# Mutations in a nanobody against an N-acetyltransferase

The target is an N-acetyltransferase from Pseudomonadota: MQIAQATSENARAVAEIHVAAWRAAYRSIVPDDYLASLSIERREAKWSECIAAGDPTLLAAKKAGVVQGWLSFGKCRDIGSHKSEAEVWAIYVSPTAWSTGVGHLLWLRAKELMLEKGFKSCSLWVFPQNERAIKFYRSIGFAHDGAAAKNFELGGVLLQEVRFVSQFCY

The starting binder is a nanobody, numbered sequentially along its chain: QVQLQESGGGLVQAGGSLRLSCAGSGRISIVDSMAWFRQAPGKEREFVSSIRFPGGTTVYRDSVKGRFTIARDNAANAVYLQMNSLKPEDTAVYYCAARTFGTPLDYWGQGTQVTVSS

The two are predicted to dock like this:
């Protein structure tokens, strides 16, 4: 398994995993008709732009040239955040590669890069109903930090996410 | 990055109208939807309205339905909130927000004050 920054040739695979992971992970949380409306082509176009810009940082995990998962991170986007705070913007592993350690490897490489860039902490937002993801985030050193939940609208319903934080210690 | 700037707030008497504007700049092509939220002093920020860019589907908070209209102007990279039949309980700071393909809403504007007097 090799972890490296994604290239333009990876944009399709990133988009395919994005859509597949959403449909697998968010069934019963996100409305079915919204999940059915997701477009691989539209996601590919958006990821191609991000890769070309180099922002956010996008890491791909590859096994024999095949992308198994990816992680994007950058500066924290929360209102009032400090420049030393990073955020995992998204992390998705192909459903066929779940429980194989791909997510952990992606996180270790991302954390290494965050430390090199001078970040002191990292946050992420997760649906509280996503028990699998929460179990994973706790296992890699994230904890719910008590911040107010974020409310938003998706597919005609109001949803909430909660924040998890990892403080980087020396 | 996406930057958002709200405008069009102000003081208006009950029953009046205001039109809020949210201008977007930067990598607007990655935006999937835009929304308006509002926050009165001492209260949580609450959803008002949204528009999804694919298909143009709109959603409204029940208390504003029929009075508020959200619309997108692709040429101006802007989203508008037409607010009619305003009530004192509509008094709040109104925030524009944009969602890309992640969760939650990823970018926020600075807010614009709307004050409705009796």
């Amino acid at each position: 398994m090799q972890i490296a920054q994604a290239t333009s040739e990876n944009a399709r695979a990133v988009a395919e995993i994005h859509v597949a992971a959403w449909r697998a992970a968010y069934r019963s949380i996100v409305p079915d008709d919204y999940l059915a409306s997701l477009s691989i082509e539209r996601r590919e176009a958006k990821w191609s732009e991000c890769i070309a810009a180099g922002d956010p940082t996008l890491l791909a995990a590859k096994k024999a040239g095949v992308v198994q998962g990816w992680l994007s991170f950058g500066k924290c986007r929360d209102i009032g955040s400090h420049k030393s705070e990073a955020e995992v913007w998204a992390i998705y592993v192909s459903p066929t590669a779940w429980s194989t350690g791909v997510g952990h490897l992606l996180w270790l490489r991302a954390k290494e890069l965050m430390l090199e860039k001078g970040f002191k902490s990292c946050s992420l937002w997760v649906f509280p109903q996503n028990e699998r993801a929460i179990k994973f985030y706790r296992s890699i050193g994230f904890a719910h930090d008590g911040a107010a939940a974020k409310n938003f609208e998706l597919g005609g319903v109001l949803l909430q996410e909660v924040r998890f934080v990892s403080q980087f210690c020396y | 990055q996406v930057q958002l700037q709200e405008s069009g707030g102000g003081l208006v008497q009950a029953g009046g109208s205001l039109r809020l504007s949210c201008a977007g700049s930067g990598r607007i092509s990655i935006v999937d939807s835009m929304a308006w939220f509002r926050q009165a002093p001492g209260k949580e920020r609450e959803f008002v309205s949204s528009i999804r860019f694919p298909g143009g589907t709109t959603v409204y908070r029940d208390s504003v339905k029929g009075r508020f209209t959200i619309a997108r102007d692709n040429a101006a990279n802007a989203v508008y909130l037409q607010m009619n039949s305003l009530k004192p309980e509509d008094t709040a700071v109104y925030y524009c927000a944009a969602r890309t393909f992640g969760t939650p809403l990823d970018y926020w504007g600075q807010g614009t004050q709307v004050t409705v007097s009796s």

All structures here are computed models, and all binding outcomes are predictions drawn from them, not measurements.

Step 1. Asp32Ala is predicted to weaken binding greatly relative to the starting design. In the binder's CDR1 loop, Asp32 forms salt bridges with target Arg42 and Lys46. Alanine cannot pair with these charges, which may explain why the variant has no reliable modeled placement.

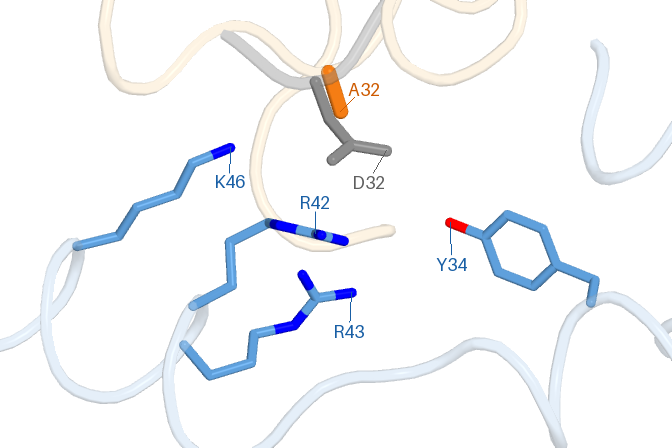
Asp32Ala near target Arg42 and Lys46, with the old side chain gray, the new one orange and target residues blue. These views use one predicted model apiece and draw its polar contacts as dashes; a bond that most other predictions lack is treated as absent in the text.

Step 2. When introduced into the starting binder, Ser29Pro and Phe101Leu severely impair predicted binding. Ser29 in CDR1 hydrogen-bonds to target Glu49, while Phe101 in CDR3 nestles among target His18, Arg43, Lys46, Trp47 and Cys50. Proline lacks the hydroxyl and leucine the broad ring. Either loss could matter, and the variant's position is uncertain.

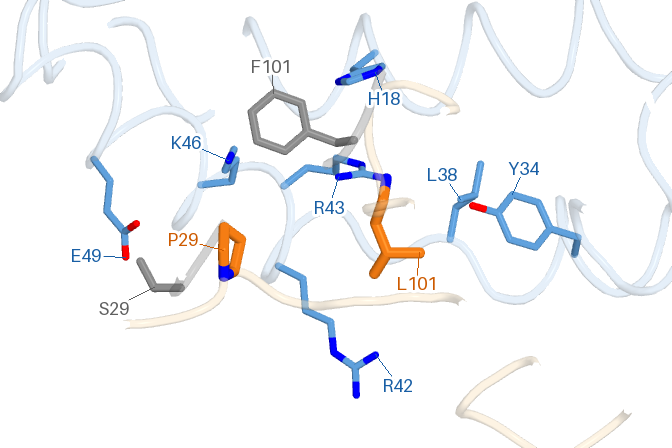
Ser29Pro and Phe101Leu with target His18, Arg43, Lys46 and Glu49.

Step 3. Carrying Ile30Val, the binder is expected to bind worse than the starting design. Ile30 in CDR1 rests against target Lys46 and hydrogen-bonds to it through the backbone. Valine is one carbon smaller and may cover this helix less well, though the model cannot place the variant dependably.

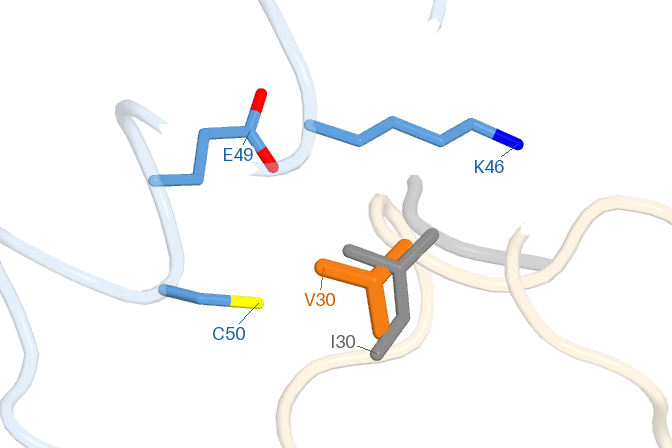
Ile30Val beside target Lys46, Glu49 and Cys50.

Step 4. A CDR1 mutation, Arg27Ile, sharply weakens predicted binding. Arg27 lies against target Cys50 and hydrogen-bonds to the backbone of target Asp55. No trustworthy complex emerges with isoleucine, plausibly because it has neither the reach nor the donor groups of arginine.

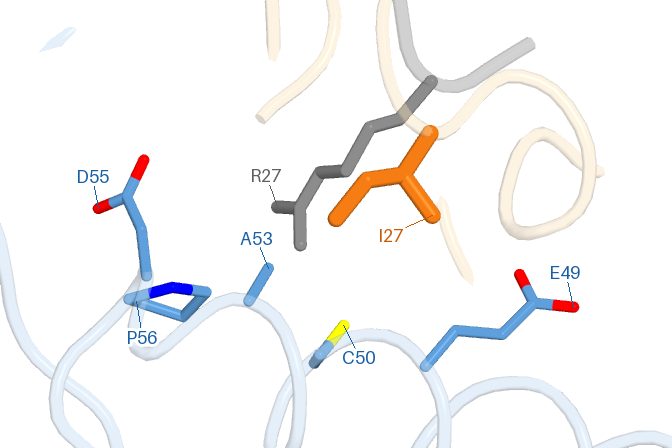
Arg27Ile near target Cys50 and Asp55.

Step 5. Ser29Thr, Phe101Ala and Thr103Val together are predicted to weaken binding greatly. Threonine retains a hydroxyl at 29, and Thr103 in CDR3 only grazes target Trp22. Removing the well-surrounded Phe101 ring is therefore the likeliest cause, but it is not tested alone and the variant's placement is unresolved.

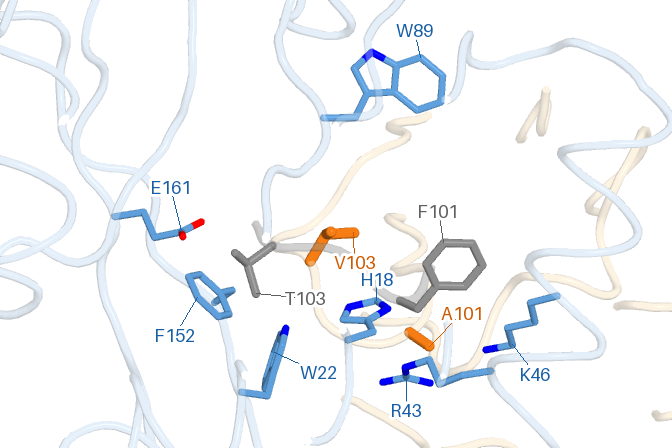
Phe101Ala and Thr103Val, laid onto the earlier pose, with target His18, Trp22, Arg43 and Lys46.

Step 6. When introduced together, Val31Glu, Arg99Asp and Phe101Leu severely impair predicted binding. Val31 in CDR1 just brushes target Lys46, and Arg99 in CDR3 leans on target Leu154. The variant loses the Phe101 ring and turns more negative near an acidic target strand. Without a dependable model, these effects cannot be separated.

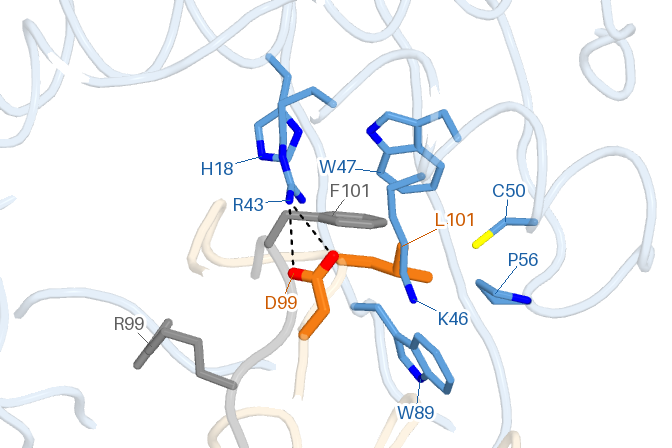
Arg99Asp and Phe101Leu with target His18, Arg43, Lys46 and Trp47.

Step 7. Carrying Ser29Thr and Pro104Leu, the binder is predicted to bind better than the starting design, and becomes the best design so far. Thr29 preserves the hydrogen bond to target Glu49. In CDR3, Leu104 keeps proline's contacts with target Phe152 and Glu161 and also reaches target Trp125 and Lys150, while binder Thr103 settles against target Phe127 and Phe152. Fuller coverage of this aromatic patch probably helps, although neither mutation is isolated.

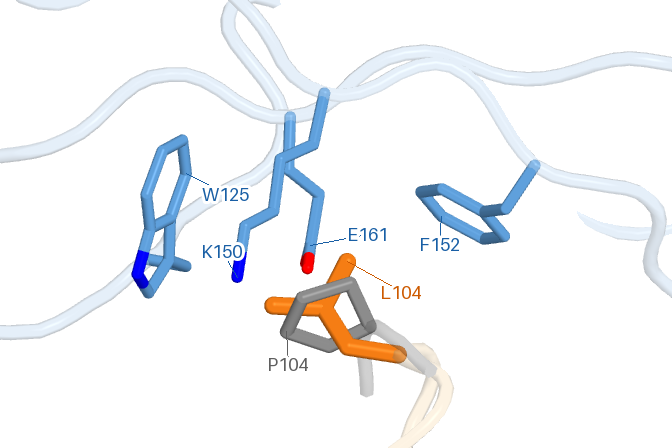
Pro104Leu among target Trp125, Lys150, Phe152 and Glu161.

Step 8. Across CDR1 and CDR3, Ile30Arg, Arg99Lys and Asp106Asn sharply weaken predicted binding against the step 7 design. There, Ile30 touches target Lys46, Glu49 and Cys50, Arg99 hydrogen-bonds to the backbone of target Glu153, and Asp106 pairs with target Arg77. The mutations bring a positive charge near that lysine, shorten a donor and neutralize a salt-bridge partner. Any could contribute, and no convincing placement results.

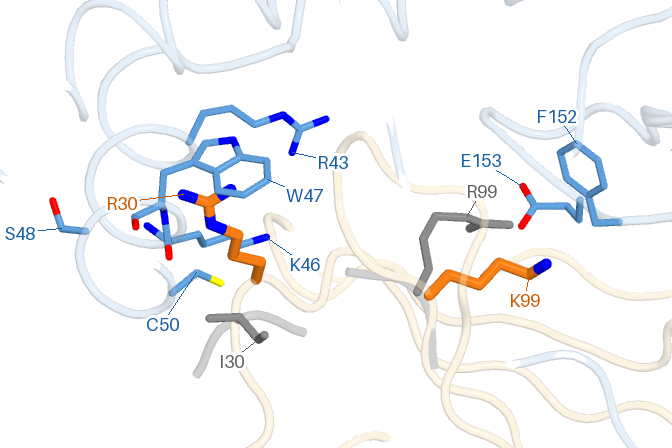
Ile30Arg and Arg99Lys, laid onto the earlier pose, near target Lys46, Cys50 and Glu153.

Step 9. Asp32Met and Ser50Trp are predicted to weaken binding greatly, leaving the complex poorly defined. Methionine, like alanine earlier, cannot form the salt bridges to target Arg42 and Lys46. In CDR2, Ser50 hydrogen-bonds to target Glu153, and a bulky tryptophan may crowd that contact.

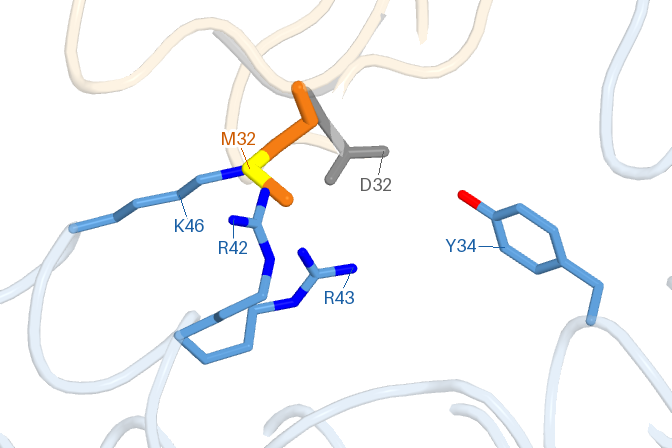
Asp32Met, laid onto the earlier pose, near target Arg42 and Lys46.

Step 10. When introduced into the best design so far, Arg27Asn, Ile30Tyr and Thr100Gln severely impair predicted binding. Asparagine may be too short to reach the backbone of target Asp55, and tyrosine too large for the spot beside target Lys46 and Cys50. Thr100 in CDR3 has little contact to lose. These explanations are tentative, since the variant cannot be positioned reliably.

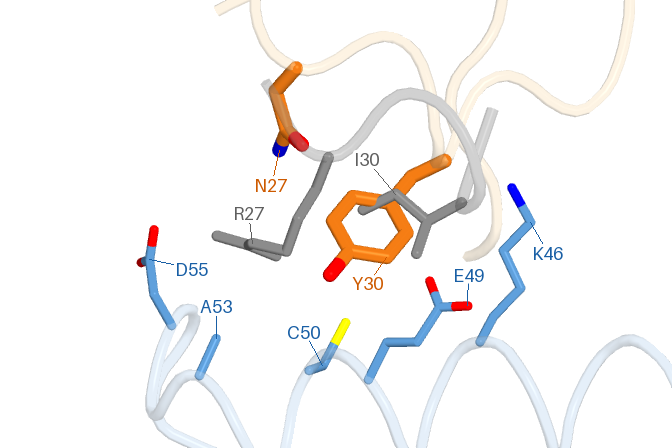
Arg27Asn and Ile30Tyr with target Lys46, Cys50, Ala53 and Asp55.

Step 11. Carrying Gly102Tyr, the binder is expected to bind worse than the best design so far. Gly102 in CDR3 merely skims target Trp22, whereas tyrosine fits against target Trp47, Pro56 and Trp89. However, binder Ile30 loses target Lys46 and Glu49, and binder Asp32 loses its salt bridge to that lysine. In this setting, the ring seems to be accommodated at the expense of CDR1.

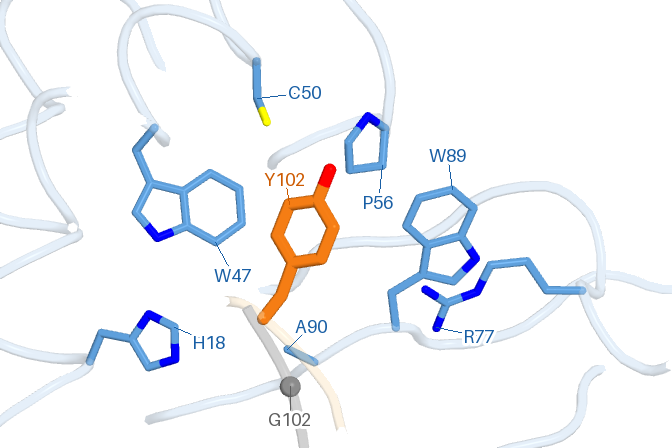
Gly102Tyr among target Trp47, Pro56 and Trp89.

Step 12. In CDR2 and CDR3, Pro54Gly, Leu105Phe and Asp106Glu weaken predicted binding. Gly54 gives up proline's contact with target Arg42, Phe105 finds no lasting partner, and Glu106 pairs with target Lys46 instead of Arg77. The binder shifts, and its Arg27 and Thr29 lose their hydrogen bonds. The new salt bridge apparently does not compensate.

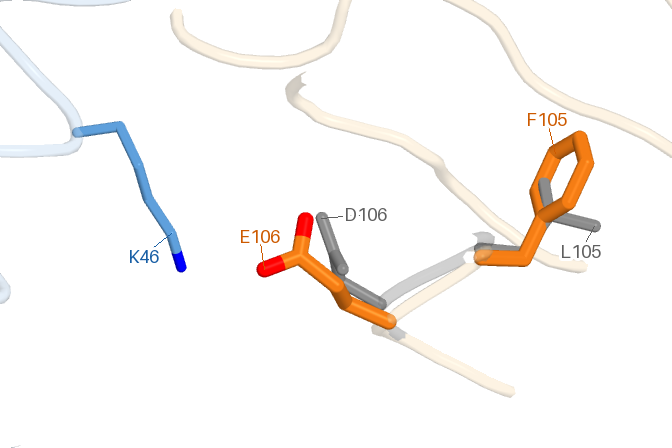
Leu105Phe and Asp106Glu near target Lys46, with the old binder laid onto the new pose.

Step 13. Asp106Gly is predicted to weaken binding greatly. Glycine loses the salt bridge and nearly all contact with target Arg77. The binder moves, pulling its Ile30 from target Lys46 and Glu49 and its Asp32 from target Arg42. Asp106 thus appears to anchor this particular arrangement, so the step 7 design stays.

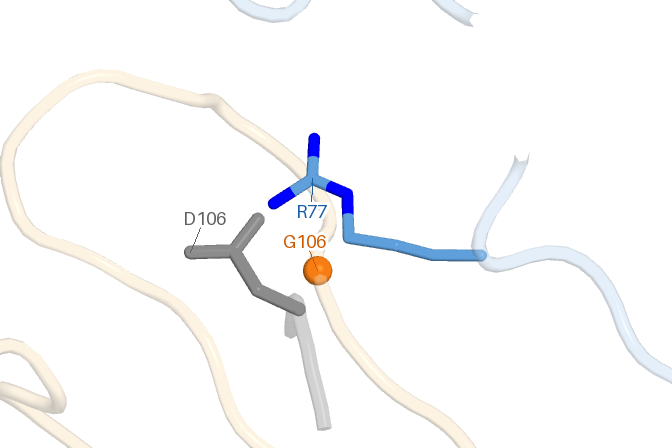
Asp106Gly beside target Arg77.

Step 14. When introduced into this binder, Ile30Leu improves predicted binding and is carried forward. Leu30 keeps the contacts with target Lys46, Glu49 and Cys50 and adds a backbone hydrogen bond to the lysine. Leucine is the same size as isoleucine but branches farther from the backbone, which may let CDR1 sit more snugly on the helix.

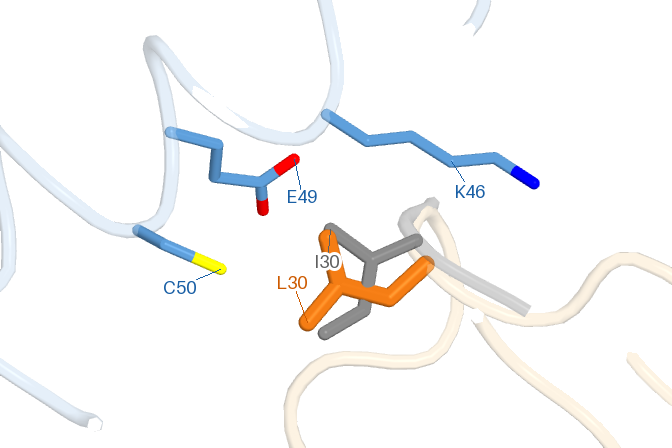
Ile30Leu against target Lys46, Glu49 and Cys50.

Step 15. Carrying Leu30Ile and Pro54Ser, the binder is predicted to bind far worse than the step 14 design. Ile30 retains only target Glu49, and Ser54 scarcely reaches target Arg42. The drop is larger than simply undoing step 14 would suggest, so losing the rigid CDR2 proline probably contributes.

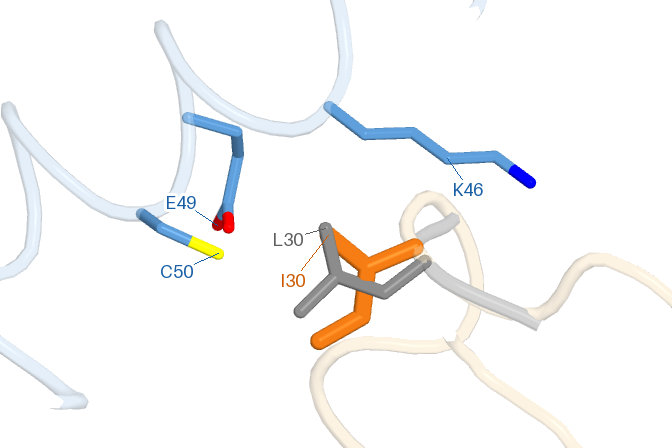
Leu30Ile beside target Lys46, Glu49 and Cys50.

Step 16. Three CDR3 mutations, Gly102Tyr, Leu105Gly and Asp106Gly, strengthen predicted binding and give a new best design so far. Tyr102 again meets target Trp47, Pro56 and Trp89. Gly105 trades a faint contact with target Phe152 for a backbone hydrogen bond to target Glu161, while Gly106 gives up the salt bridge to target Arg77. The binder shifts, and its Thr29 takes over from Leu30 in hydrogen-bonding to target Lys46. Gly102Tyr and Asp106Gly were each unfavorable alone in the step 7 design. Adjacent glycines may now let the loop bend to seat the ring, but no single mutation can be credited.

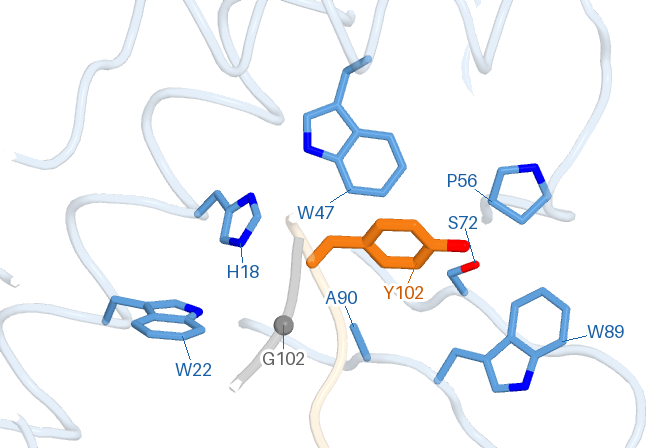
Gly102Tyr with target Trp47, Pro56 and Trp89.

Step 17. Ser50Ala, Ala97Glu and Gly105Leu are predicted to weaken binding relative to step 16 and are not kept. Binder positions 50 and 97 remain marginal to target Glu153 and Phe152, respectively. Leu105 gains target Trp125, Lys150 and Phe152, and its backbone bonds to target Arg77 instead of Glu161. The contacts do not clearly explain the decline, though lost flexibility or an unpaired charge on Glu97 could contribute.

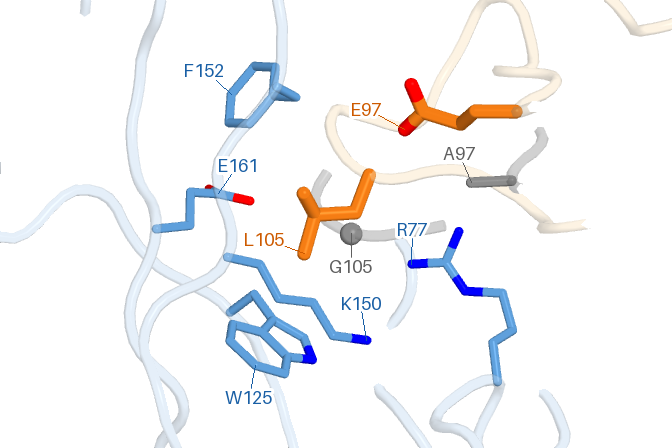
Ala97Glu and Gly105Leu with target Arg77, Trp125, Phe152 and Glu161.

The best design overall comes from step 16 and carries Ser29Thr, Ile30Leu, Gly102Tyr, Pro104Leu, Leu105Gly and Asp106Gly. It is predicted to bind far better than the start, with a confidently modeled interface.

Its sequence is: QVQLQESGGGLVQAGGSLRLSCAGSGRITLVDSMAWFRQAPGKEREFVSSIRFPGGTTVYRDSVKGRFTIARDNAANAVYLQMNSLKPEDTAVYYCAARTFYTLGGYWGQGTQVTVSS

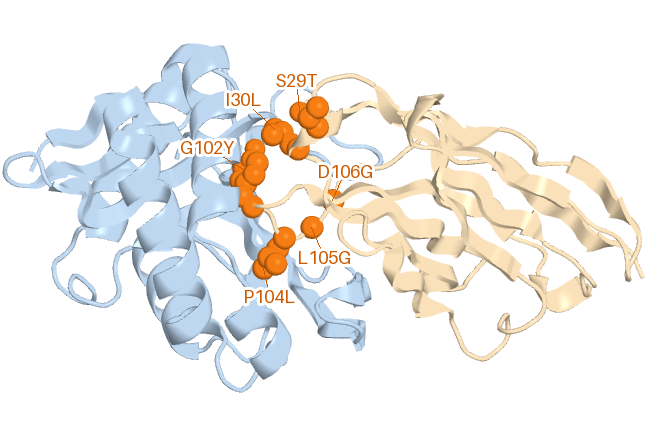
The final complex, with the target pale blue, the binder pale orange and side chains that differ from the start as orange spheres.

For this target, the predictions favor a CDR3 with large hydrophobic side chains. Binder Phe101 lies among target His18, Trp47 and Cys50, Tyr102 against target Trp47, Pro56 and Trp89, and Leu104 against target Trp125, Val126 and Phe127. The tyrosine is favored only in the design that also has glycines at 105 and 106.

Around this core, the models favor a long, positive Arg27 for target Asp55 and a medium-sized aliphatic Leu30 for target Cys50. Binder Arg52 and Arg99 pair with target Glu153 and Glu161, and framework aromatics at 37, 47, 95 and 108 cover target Ile79, Phe152 and Leu158.

The predictions argue against shrinking Phe101, replacing Arg27, or making residue 30 smaller or much bulkier, though several of these changes were tested only in combination. Asp32 and Pro54 also seem worth keeping, although their early contacts are absent from the final model. Removing the Asp106 salt bridge alone is disfavored, and giving it up is favored only as part of a jointly reshaped loop.